Nanobody recognition of a ParA family protein

The target is a ParA family protein from Bacillota, possibly a single domain of it.

Target sequence: MKLKKSKKIMAYSTKGGVGKSTSLLTIAQYFSKKGYRICIIDADPQANLSKTILKDEVFKDEYLSMTDLFSAKVDCEKVHKAIYNVTDNLDIIGSSLALVNSEQLVRSNTMCDQGRIINKITQCIEDEYDIILLDFNPFPSLLTTNGFIASDFVIIPTTCDEWAADGVATTLSQIYQVIEGFGKEIKYKVLINQKSRNKDDRAFEEEINAQLNADQLFKTNIHYQAKPFKNKDICVTDFNKGNTTVGQEWQSVLDEIEREVLR

Starting nanobody (VHH) binder, numbered sequentially rather than by an antibody scheme: QVQLVESGGGMVQPGGSLRLSCAASGFTFGSYGMSWVRRAPGKGPEWVSYITPRGSYTDYADSVKGRFTISRDNAKNTLYLQMNSLKPEDTALYYCARNGGSYHRGSLDIWGQGTQVTVSS

Here is the predicted structure of the unmutated complex.
Amino acid sequence: MKLKKSKKIMAYSTKGGVGKSTSLLTIAQYFSKKGYRICIIDADPQANLSKTILKDEVFKDEYLSMTDLFSAKVDCEKVHKAIYNVTDNLDIIGSSLALVNSEQLVRSNTMCDQGRIINKITQCIEDEYDIILLDFNPFPSLLTTNGFIASDFVIIPTTCDEWAADGVATTLSQIYQVIEGFGKEIKYKVLINQKSRNKDDRAFEEEINAQLNADQLFKTNIHYQAKPFKNKDICVTDFNKGNTTVGQEWQSVLDEIEREVLR
Amino acid sequence: QVQLVESGGGMVQPGGSLRLSCAASGFTFGSYGMSWVRRAPGKGPEWVSYITPRGSYTDYADSVKGRFTISRDNAKNTLYLQMNSLKPEDTALYYCARNGGSYHRGSLDIWGQGTQVTVSS
Repeated sequence: MKLKKSKKIMAYSTKGGVGKSTSLLTIAQYFSKKGYRICIIDADPQANLSKTILKDEVFKDEYLSMTDLFSAKVDCEKVHKAIYNVTDNLDIIGSSLALVNSEQLVRSNTMCDQGRIINKITQCIEDEYDIILLDFNPFPSLLTTNGFIASDFVIIPTTCDEWAADGVATTLSQIYQVIEGFGKEIKYKVLINQKSRNKDDRAFEEEINAQLNADQLFKTNIHYQAKPFKNKDICVTDFNKGNTTVGQEWQSVLDEIEREVLR
Repeated sequence: QVQLVESGGGMVQPGGSLRLSCAASGFTFGSYGMSWVRRAPGKGPEWVSYITPRGSYTDYADSVKGRFTISRDNAKNTLYLQMNSLKPEDTALYYCARNGGSYHRGSLDIWGQGTQVTVSS
């Protein structure tokens, strides 16, 4: 399949353990199998996604990553050299811990457009891909500001507890600041993940609904999965295999993304 | 059966032109970057050119920039190399190769048998 223009989707949360990487990989696997060409850009200095996907490649001397690309002057030739094939229709630009140093160098350069570096990186490859998926560390930073500016859509996974609710409010404040500062309209939706049947989860859902418009939430919640997500256990398989409840919930979320973001 | 079959080689005078073709089968051609590699007599392989799966980005060895053009037709599962202003040092066995694995330029996992290009007076 081929879109007329690539779409950039950011997965962001302020808290770990909410299923951000698994959500991004589920999107990547589903749409790549559907024929969309996809590039994941790992902009998290912890590089857990890169280590999981690229394994020993991240330790090689010739490894190129976002560390080498995130610079006041974006070099499209270097961007293309940093692309690694994962499987059919799915590629990745990885990360490394040294990305924190690249970010610091950019932040100290007051004569460059610090907020649009990742957007320029995506422009180097936008004719090759239908979907560019952006993954970030959970803290507000110049990297995450670059993500919000570059993205057409932000998926915000959260769970039903006090910290997840506080994380959602913080994330919304950052989106608002980008809108006010740059005049860019950002489409986003909150995804309630790992939902259980207890009263605390219902109270959290009610609090989220009170703070957000109905169209700022995915219509379908993802229920708790028996096995927690781990870097080594991140699954790229079709969640609809076996026709499970969680698989059907993911199918509904993916259909909503295709309808509202990709079409 | 994954297969790459080159054709279009031959003998040509200096300054002449040739167009190489590579027919791909047994895999989803449009999902993979593709390369041309050449091996001159008595020498190791030399990477010549690369093209992305959709053809939006191409790259060339310095020795062939401006003279060679890589292209692809994904509907026909065919890779091309247009070679203009040929020189005697372009004489080599030219291979079509699929990029896979760790990064798109340097990991070549499937190779054709090659087609001979000879540039001489």

Every structure and every effect on binding described here is a computational prediction, not an experimental measurement.

(1) The first mutant carries Gly100Lys in CDR3 of the binder, where the glycine has no steady contact with the target. The replacement is favored by the calculation, and this mutant becomes the parent sequence, the best design so far and the basis for further changes. Lys100 only grazes target Asn85, but binder Tyr103 now rests against target His80 and Lys81. The benefit may therefore be indirect, with a less flexible residue at position 100 settling the loop against the target helix.

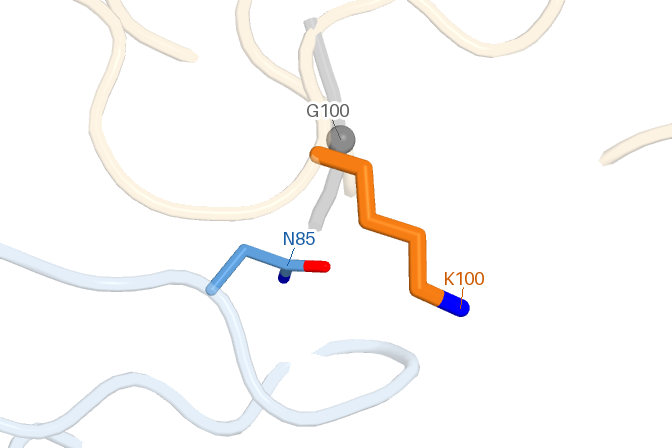
Gly100Lys beside target Asn85, with the old side chain in gray, the new one in orange and target residues in blue. These views use one predicted model apiece and draw its polar contacts as dashes; the description keeps to bonds found in a majority of the models.

(2) Gly33His puts an imidazole ring in CDR1, at another glycine that makes no lasting contact. The mutant ranks far lower than the parent sequence and is dropped. His33 just reaches target Asp91, while binder Tyr103 loses its packing against target Lys81. In this setting the added bulk seems to disturb the fit while offering little in return.

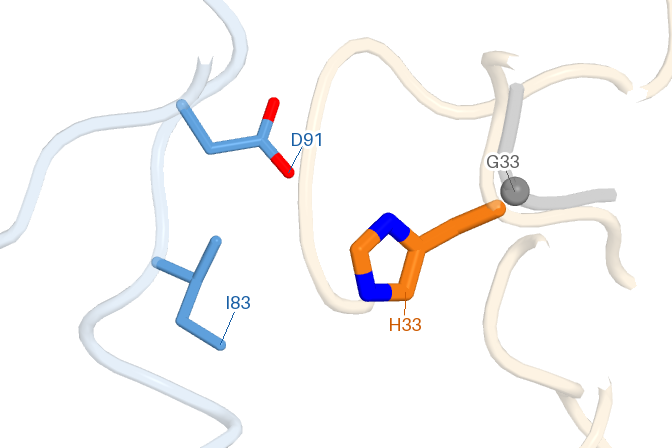
Gly33His with target Ile83 and Asp91.

(3) Gly33Pro/Lys100Gly replaces the same noncontacting glycine and removes the lysine that brushes target Asn85. Predicted affinity is lower, so Gly33 and Lys100 stay. Neither new residue engages the target, and two packing contacts disappear: binder Tyr32 with target Asp88, and binder Tyr103 with target His80. Undoing the first replacement plausibly accounts for some of the loss, but the share due to proline cannot be separated.

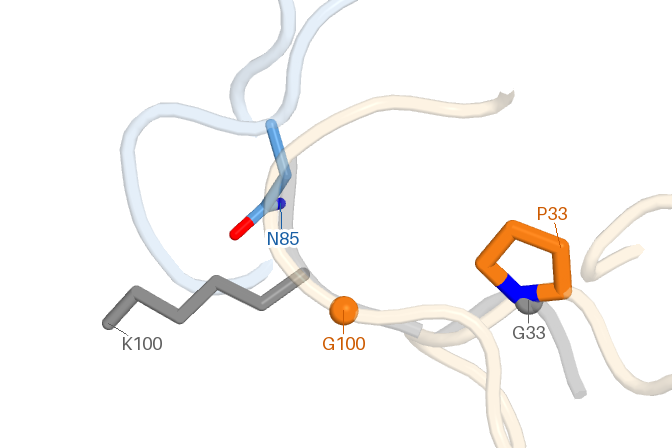
Gly33Pro/Lys100Gly with target Asn85.

(4) Ser102Phe alters a CDR3 serine that hydrogen-bonds to the backbone of target Lys81 and lies against target Tyr84. The modelled interaction gets weaker, and the serine is kept. The nanobody adopts a different pose, with Phe102 among target Ala165, Val168, Ala169, Ile208, Gln211 and Leu212. A large ring with no hydroxyl probably suits the original site poorly, and the mostly hydrophobic patch it finds elsewhere does not appear to compensate.

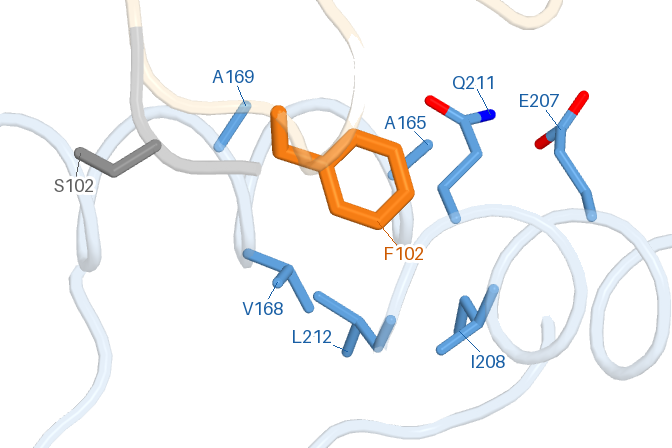
Ser102Phe, with the old binder laid onto the mutant's pose, near target Ala165, Val168, Ala169, Ile208, Gln211 and Leu212.

(5) Gly101Trp changes the neighboring CDR3 residue, whose backbone forms a hydrogen bond with the backbone of Asn85 in a target strand. The calculation disfavors this mutant, leaving the parent sequence unchanged. Trp101 lies against target Tyr84, and binder Thr28 and Ser31 gain hydrogen bonds to target Asp88 and the Asn89 backbone, respectively. However, the backbone bond to Asn85 is gone, as is the packing of binder Tyr32, Ser102 and His104 against target Asp88, Tyr84 and Lys81. Making room for the indole apparently costs more than its new contacts provide.

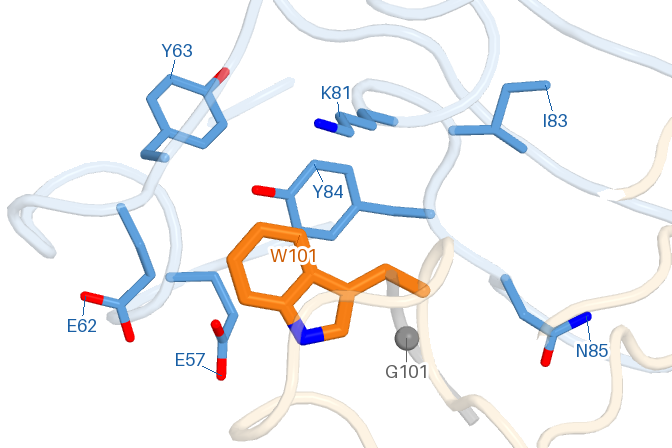
Gly101Trp with target Glu62, Tyr63, Lys81, Tyr84 and Asn85.

(6) In CDR2, Pro53Ala removes a ring that sits against target Arg37. The mutant ranks higher, and Ala53 joins Lys100 in the parent sequence. The backbone of Ala53 hydrogen-bonds to target Glu128, although binder Tyr103 gives up its contact with target His80. Proline lacks a backbone NH, so the likely gain is a new donor for a glutamate already held by binder Thr52, Arg54 and Ser56, obtained without adding bulk.

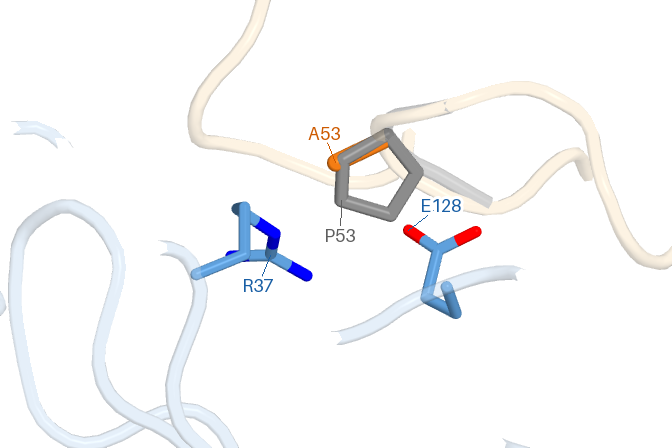
Pro53Ala with target Arg37 and Glu128.

(7) Gly33His is now made in the parent sequence containing Ala53, where Gly33 still has no steady target contact. The modelled interaction is weaker, and the replacement is not retained. His33 comes close to target Arg37, Ile83, Asp91, Glu128 and Tyr129 but engages none firmly, and binder Lys100 loses a hydrogen bond that it makes to the backbone of target Val86 in the parent sequence. The ring seems to enter a largely polar site without finding the geometry for hydrogen bonding.

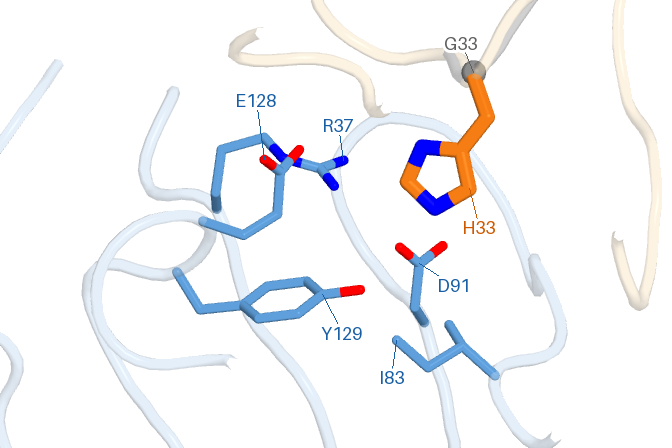
Gly33His among target Arg37, Ile83, Asp91, Glu128 and Tyr129.

(8) Ala53Gln lengthens the CDR2 residue whose backbone bonds to target Glu128. Predicted affinity is much lower, so alanine remains. Gln53 preserves that bond and both packs against and hydrogen-bonds to target Arg37. Meanwhile, binder Ser31 loses its backbone hydrogen bond to the same arginine, and binder Tyr32 no longer lies against target Asn85 and Asp88. The glutamine may compete with CDR1 for Arg37, gaining a local contact at the expense of the adjacent loop.

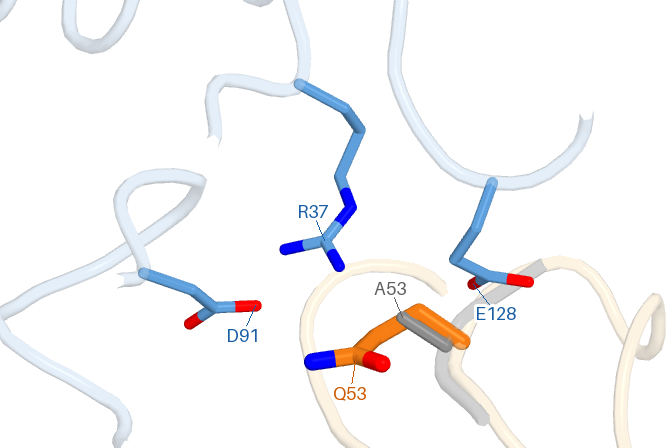
Ala53Gln with target Arg37, Asp91 and Glu128.

(9) Arg54Ser/Ser102Ala shortens side chains in CDR2 and CDR3. Binder Arg54 forms a salt bridge with target Asp130, hydrogen-bonds to the Met1 backbone and, through its own backbone, to Glu128, and lies against Lys2, Glu128 and the like-charged Arg37. Binder Ser102 contacts target Tyr84 and the Lys81 backbone. The pair is strongly disfavored by the calculation and is discarded. No reliable pose emerges, so new contacts cannot be assigned. Loss of the arginine's network is a plausible cause, but the missing hydroxyl at position 102 may also matter.

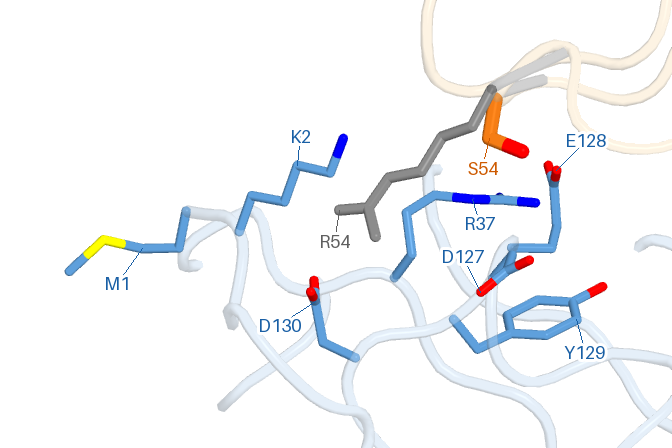
Arg54Ser, laid onto the pose of the parent sequence, near target Met1, Lys2, Arg37, Glu128 and Asp130.

(10) Ala53Arg/His104Arg replaces the CDR2 alanine bonded to target Glu128 and a CDR3 histidine that rests on target Lys81 and hydrogen-bonds to its backbone. This mutant ranks far lower and is not carried forward. The calculation cannot place it on the target with confidence, so contacts offer no explanation. In the parent arrangement, the arginines would bring bulk and positive charge near target Arg37 and Lys81, and either could be responsible.

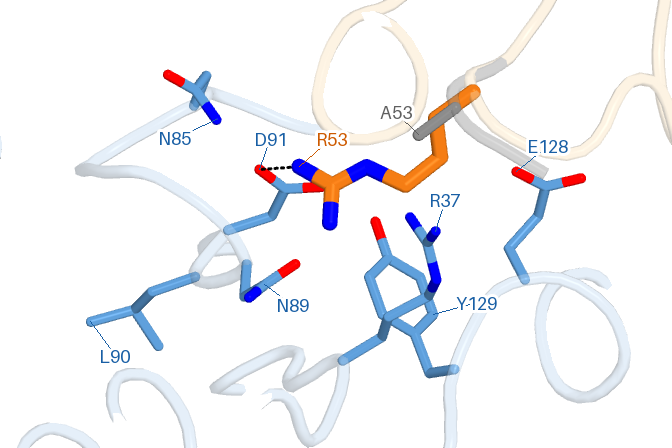
Ala53Arg with target Arg37, Asn85, Asp91, Glu128 and Tyr129.

(11) Ser31Gln enlarges a CDR1 serine that fits against target Asp88 and Asn89, hydrogen-bonds to Asn89, and uses its backbone to bond to target Arg37. The modelled interaction gets much weaker, and Ser31 is kept. Gln31 retains only the packing against Asn89, while binder Tyr32 loses its packing against target Asn85 and Asp88. Both side chains are polar, so the likely difficulty is length: serine lets CDR1 approach this target loop closely.

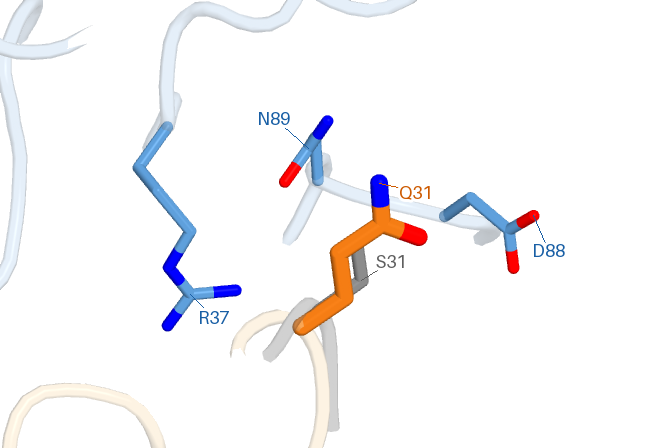
Ser31Gln with target Arg37, Asp88 and Asn89.

(12) Arg54Tyr exchanges the CDR2 arginine that pairs with target Asp130 and bonds to the backbone of target Met1. Predicted affinity is lower, and the parent sequence stands. Tyr54 keeps the packing against target Lys2, Arg37 and Glu128 and the backbone bond to Glu128, and it touches and hydrogen-bonds to Asp130. Binder Tyr103 also regains its contact with target His80. The salt bridge and the Met1 bond are lost, however, which suggests that they outweigh any repulsion between the binder's arginine and target Arg37.

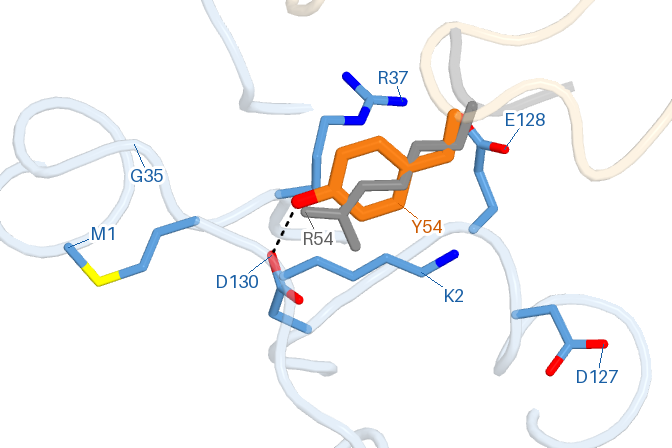
Arg54Tyr with target Met1, Lys2, Arg37, Glu128 and Asp130.

(13) Gly33His/Arg105Pro changes the noncontacting CDR1 glycine together with a CDR3 arginine that lies against target Glu62 and forms a salt bridge with it. The calculation favors the mutant, and both replacements enter the parent sequence. His33 now hydrogen-bonds to target Asp91 and Tyr129 and packs against Glu128, whereas Pro105 makes no steady contact. Binder Thr28 gains a hydrogen bond to target Asp88, binder Asp59 meets target Glu77, and binder Lys100 trades its bond to target Val86 for a backbone pairing with Asn85. Binder Ser56 loses its backbone bond to target Glu128, and binder Ser102 leaves target Tyr84. Since Gly33His alone ranks lower in the same background (mutant 7), proline may reshape CDR3 so that the histidine can seat properly. Arg105Pro is not tested alone, so its independent value is unknown.

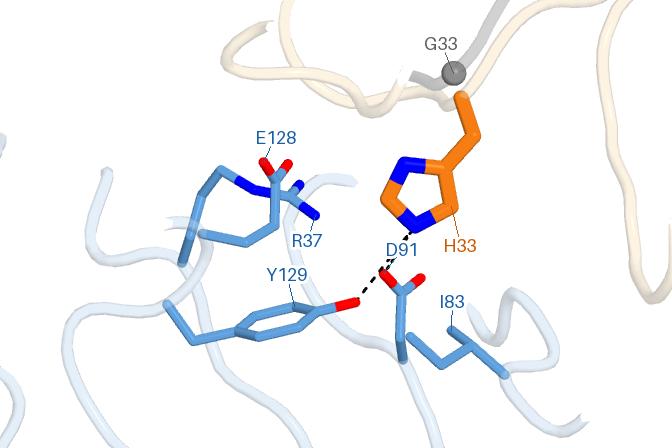
Gly33His, in the Gly33His/Arg105Pro mutant, among target Arg37, Ile83, Asp91, Glu128 and Tyr129.

(14) His33Arg/Tyr103Asp replaces the CDR1 histidine bonded to target Asp91 and Tyr129 and the CDR3 tyrosine that rests on target Lys81. The mutant ranks lower and is set aside. Arg33 reaches instead to the backbones of target His80 and Ile83, hydrogen-bonding to both and lying against Ile83. Asp103 scarcely meets Lys81 despite their opposite charges. The loss could reflect the histidine's missing hydrogen bonds, the missing aromatic packing, or both.

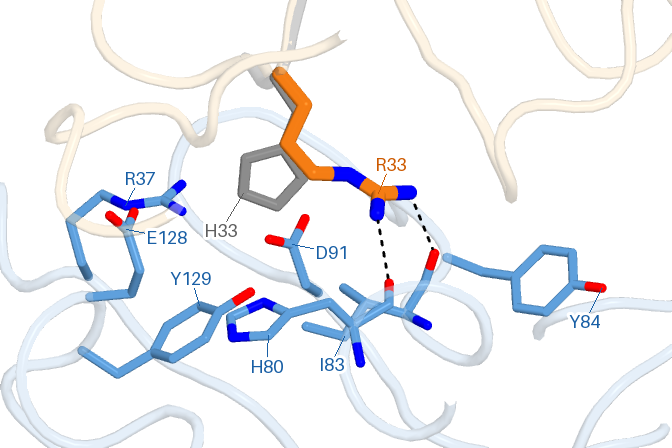
His33Arg with target His80, Ile83, Asp91, Glu128 and Tyr129.

The best design overall is mutant 13, which differs from the start by Gly33His/Pro53Ala/Gly100Lys/Arg105Pro. It ranks far higher than the starting nanobody, and its interface is predicted with confidence.

Final sequence: QVQLVESGGGMVQPGGSLRLSCAASGFTFGSYHMSWVRRAPGKGPEWVSYITARGSYTDYADSVKGRFTISRDNAKNTLYLQMNSLKPEDTALYYCARNKGSYHPGSLDIWGQGTQVTVSS

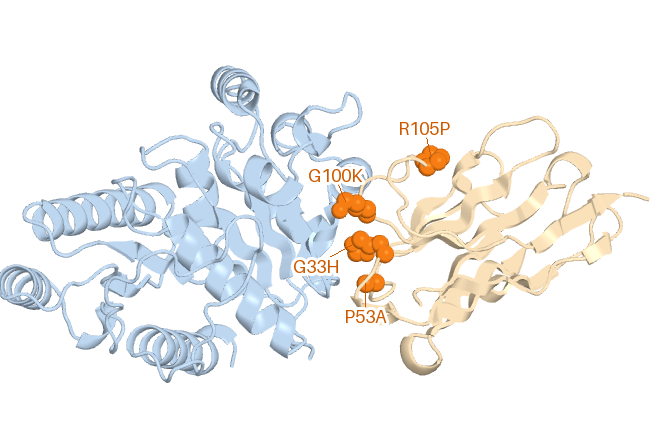
The whole final complex, with the target in pale blue, the binder in pale orange and the side chains that differ from the start as orange spheres.

Against this target, the predictions favor a largely polar interface in which CDR2 surrounds target Glu128. Binder Thr52 and Ser56 offer small hydroxyl side chains, position 53 does best with a small residue that has a free backbone NH, and Arg54 reaches target Asp130 and Met1. In CDR1, a short Ser31 and an aromatic Tyr32, supported by Thr28, fit the target loop at Asp88 and Asn89. His33 adds bonds to target Asp91 and Tyr129, but among these mutants it is favored only alongside Pro105. In CDR3, the preferred design has lysine rather than glycine at position 100, next to target Asn85, small residues at 101 and 102, and Tyr103 against target Lys81.

The predictions argue against long side chains at binder positions 31 and 53, large aromatic rings at 101 and 102, and removal of the arginine at 54. They also favor judging each replacement across the whole interface, since a new contact at one position often comes with losses in a neighboring loop.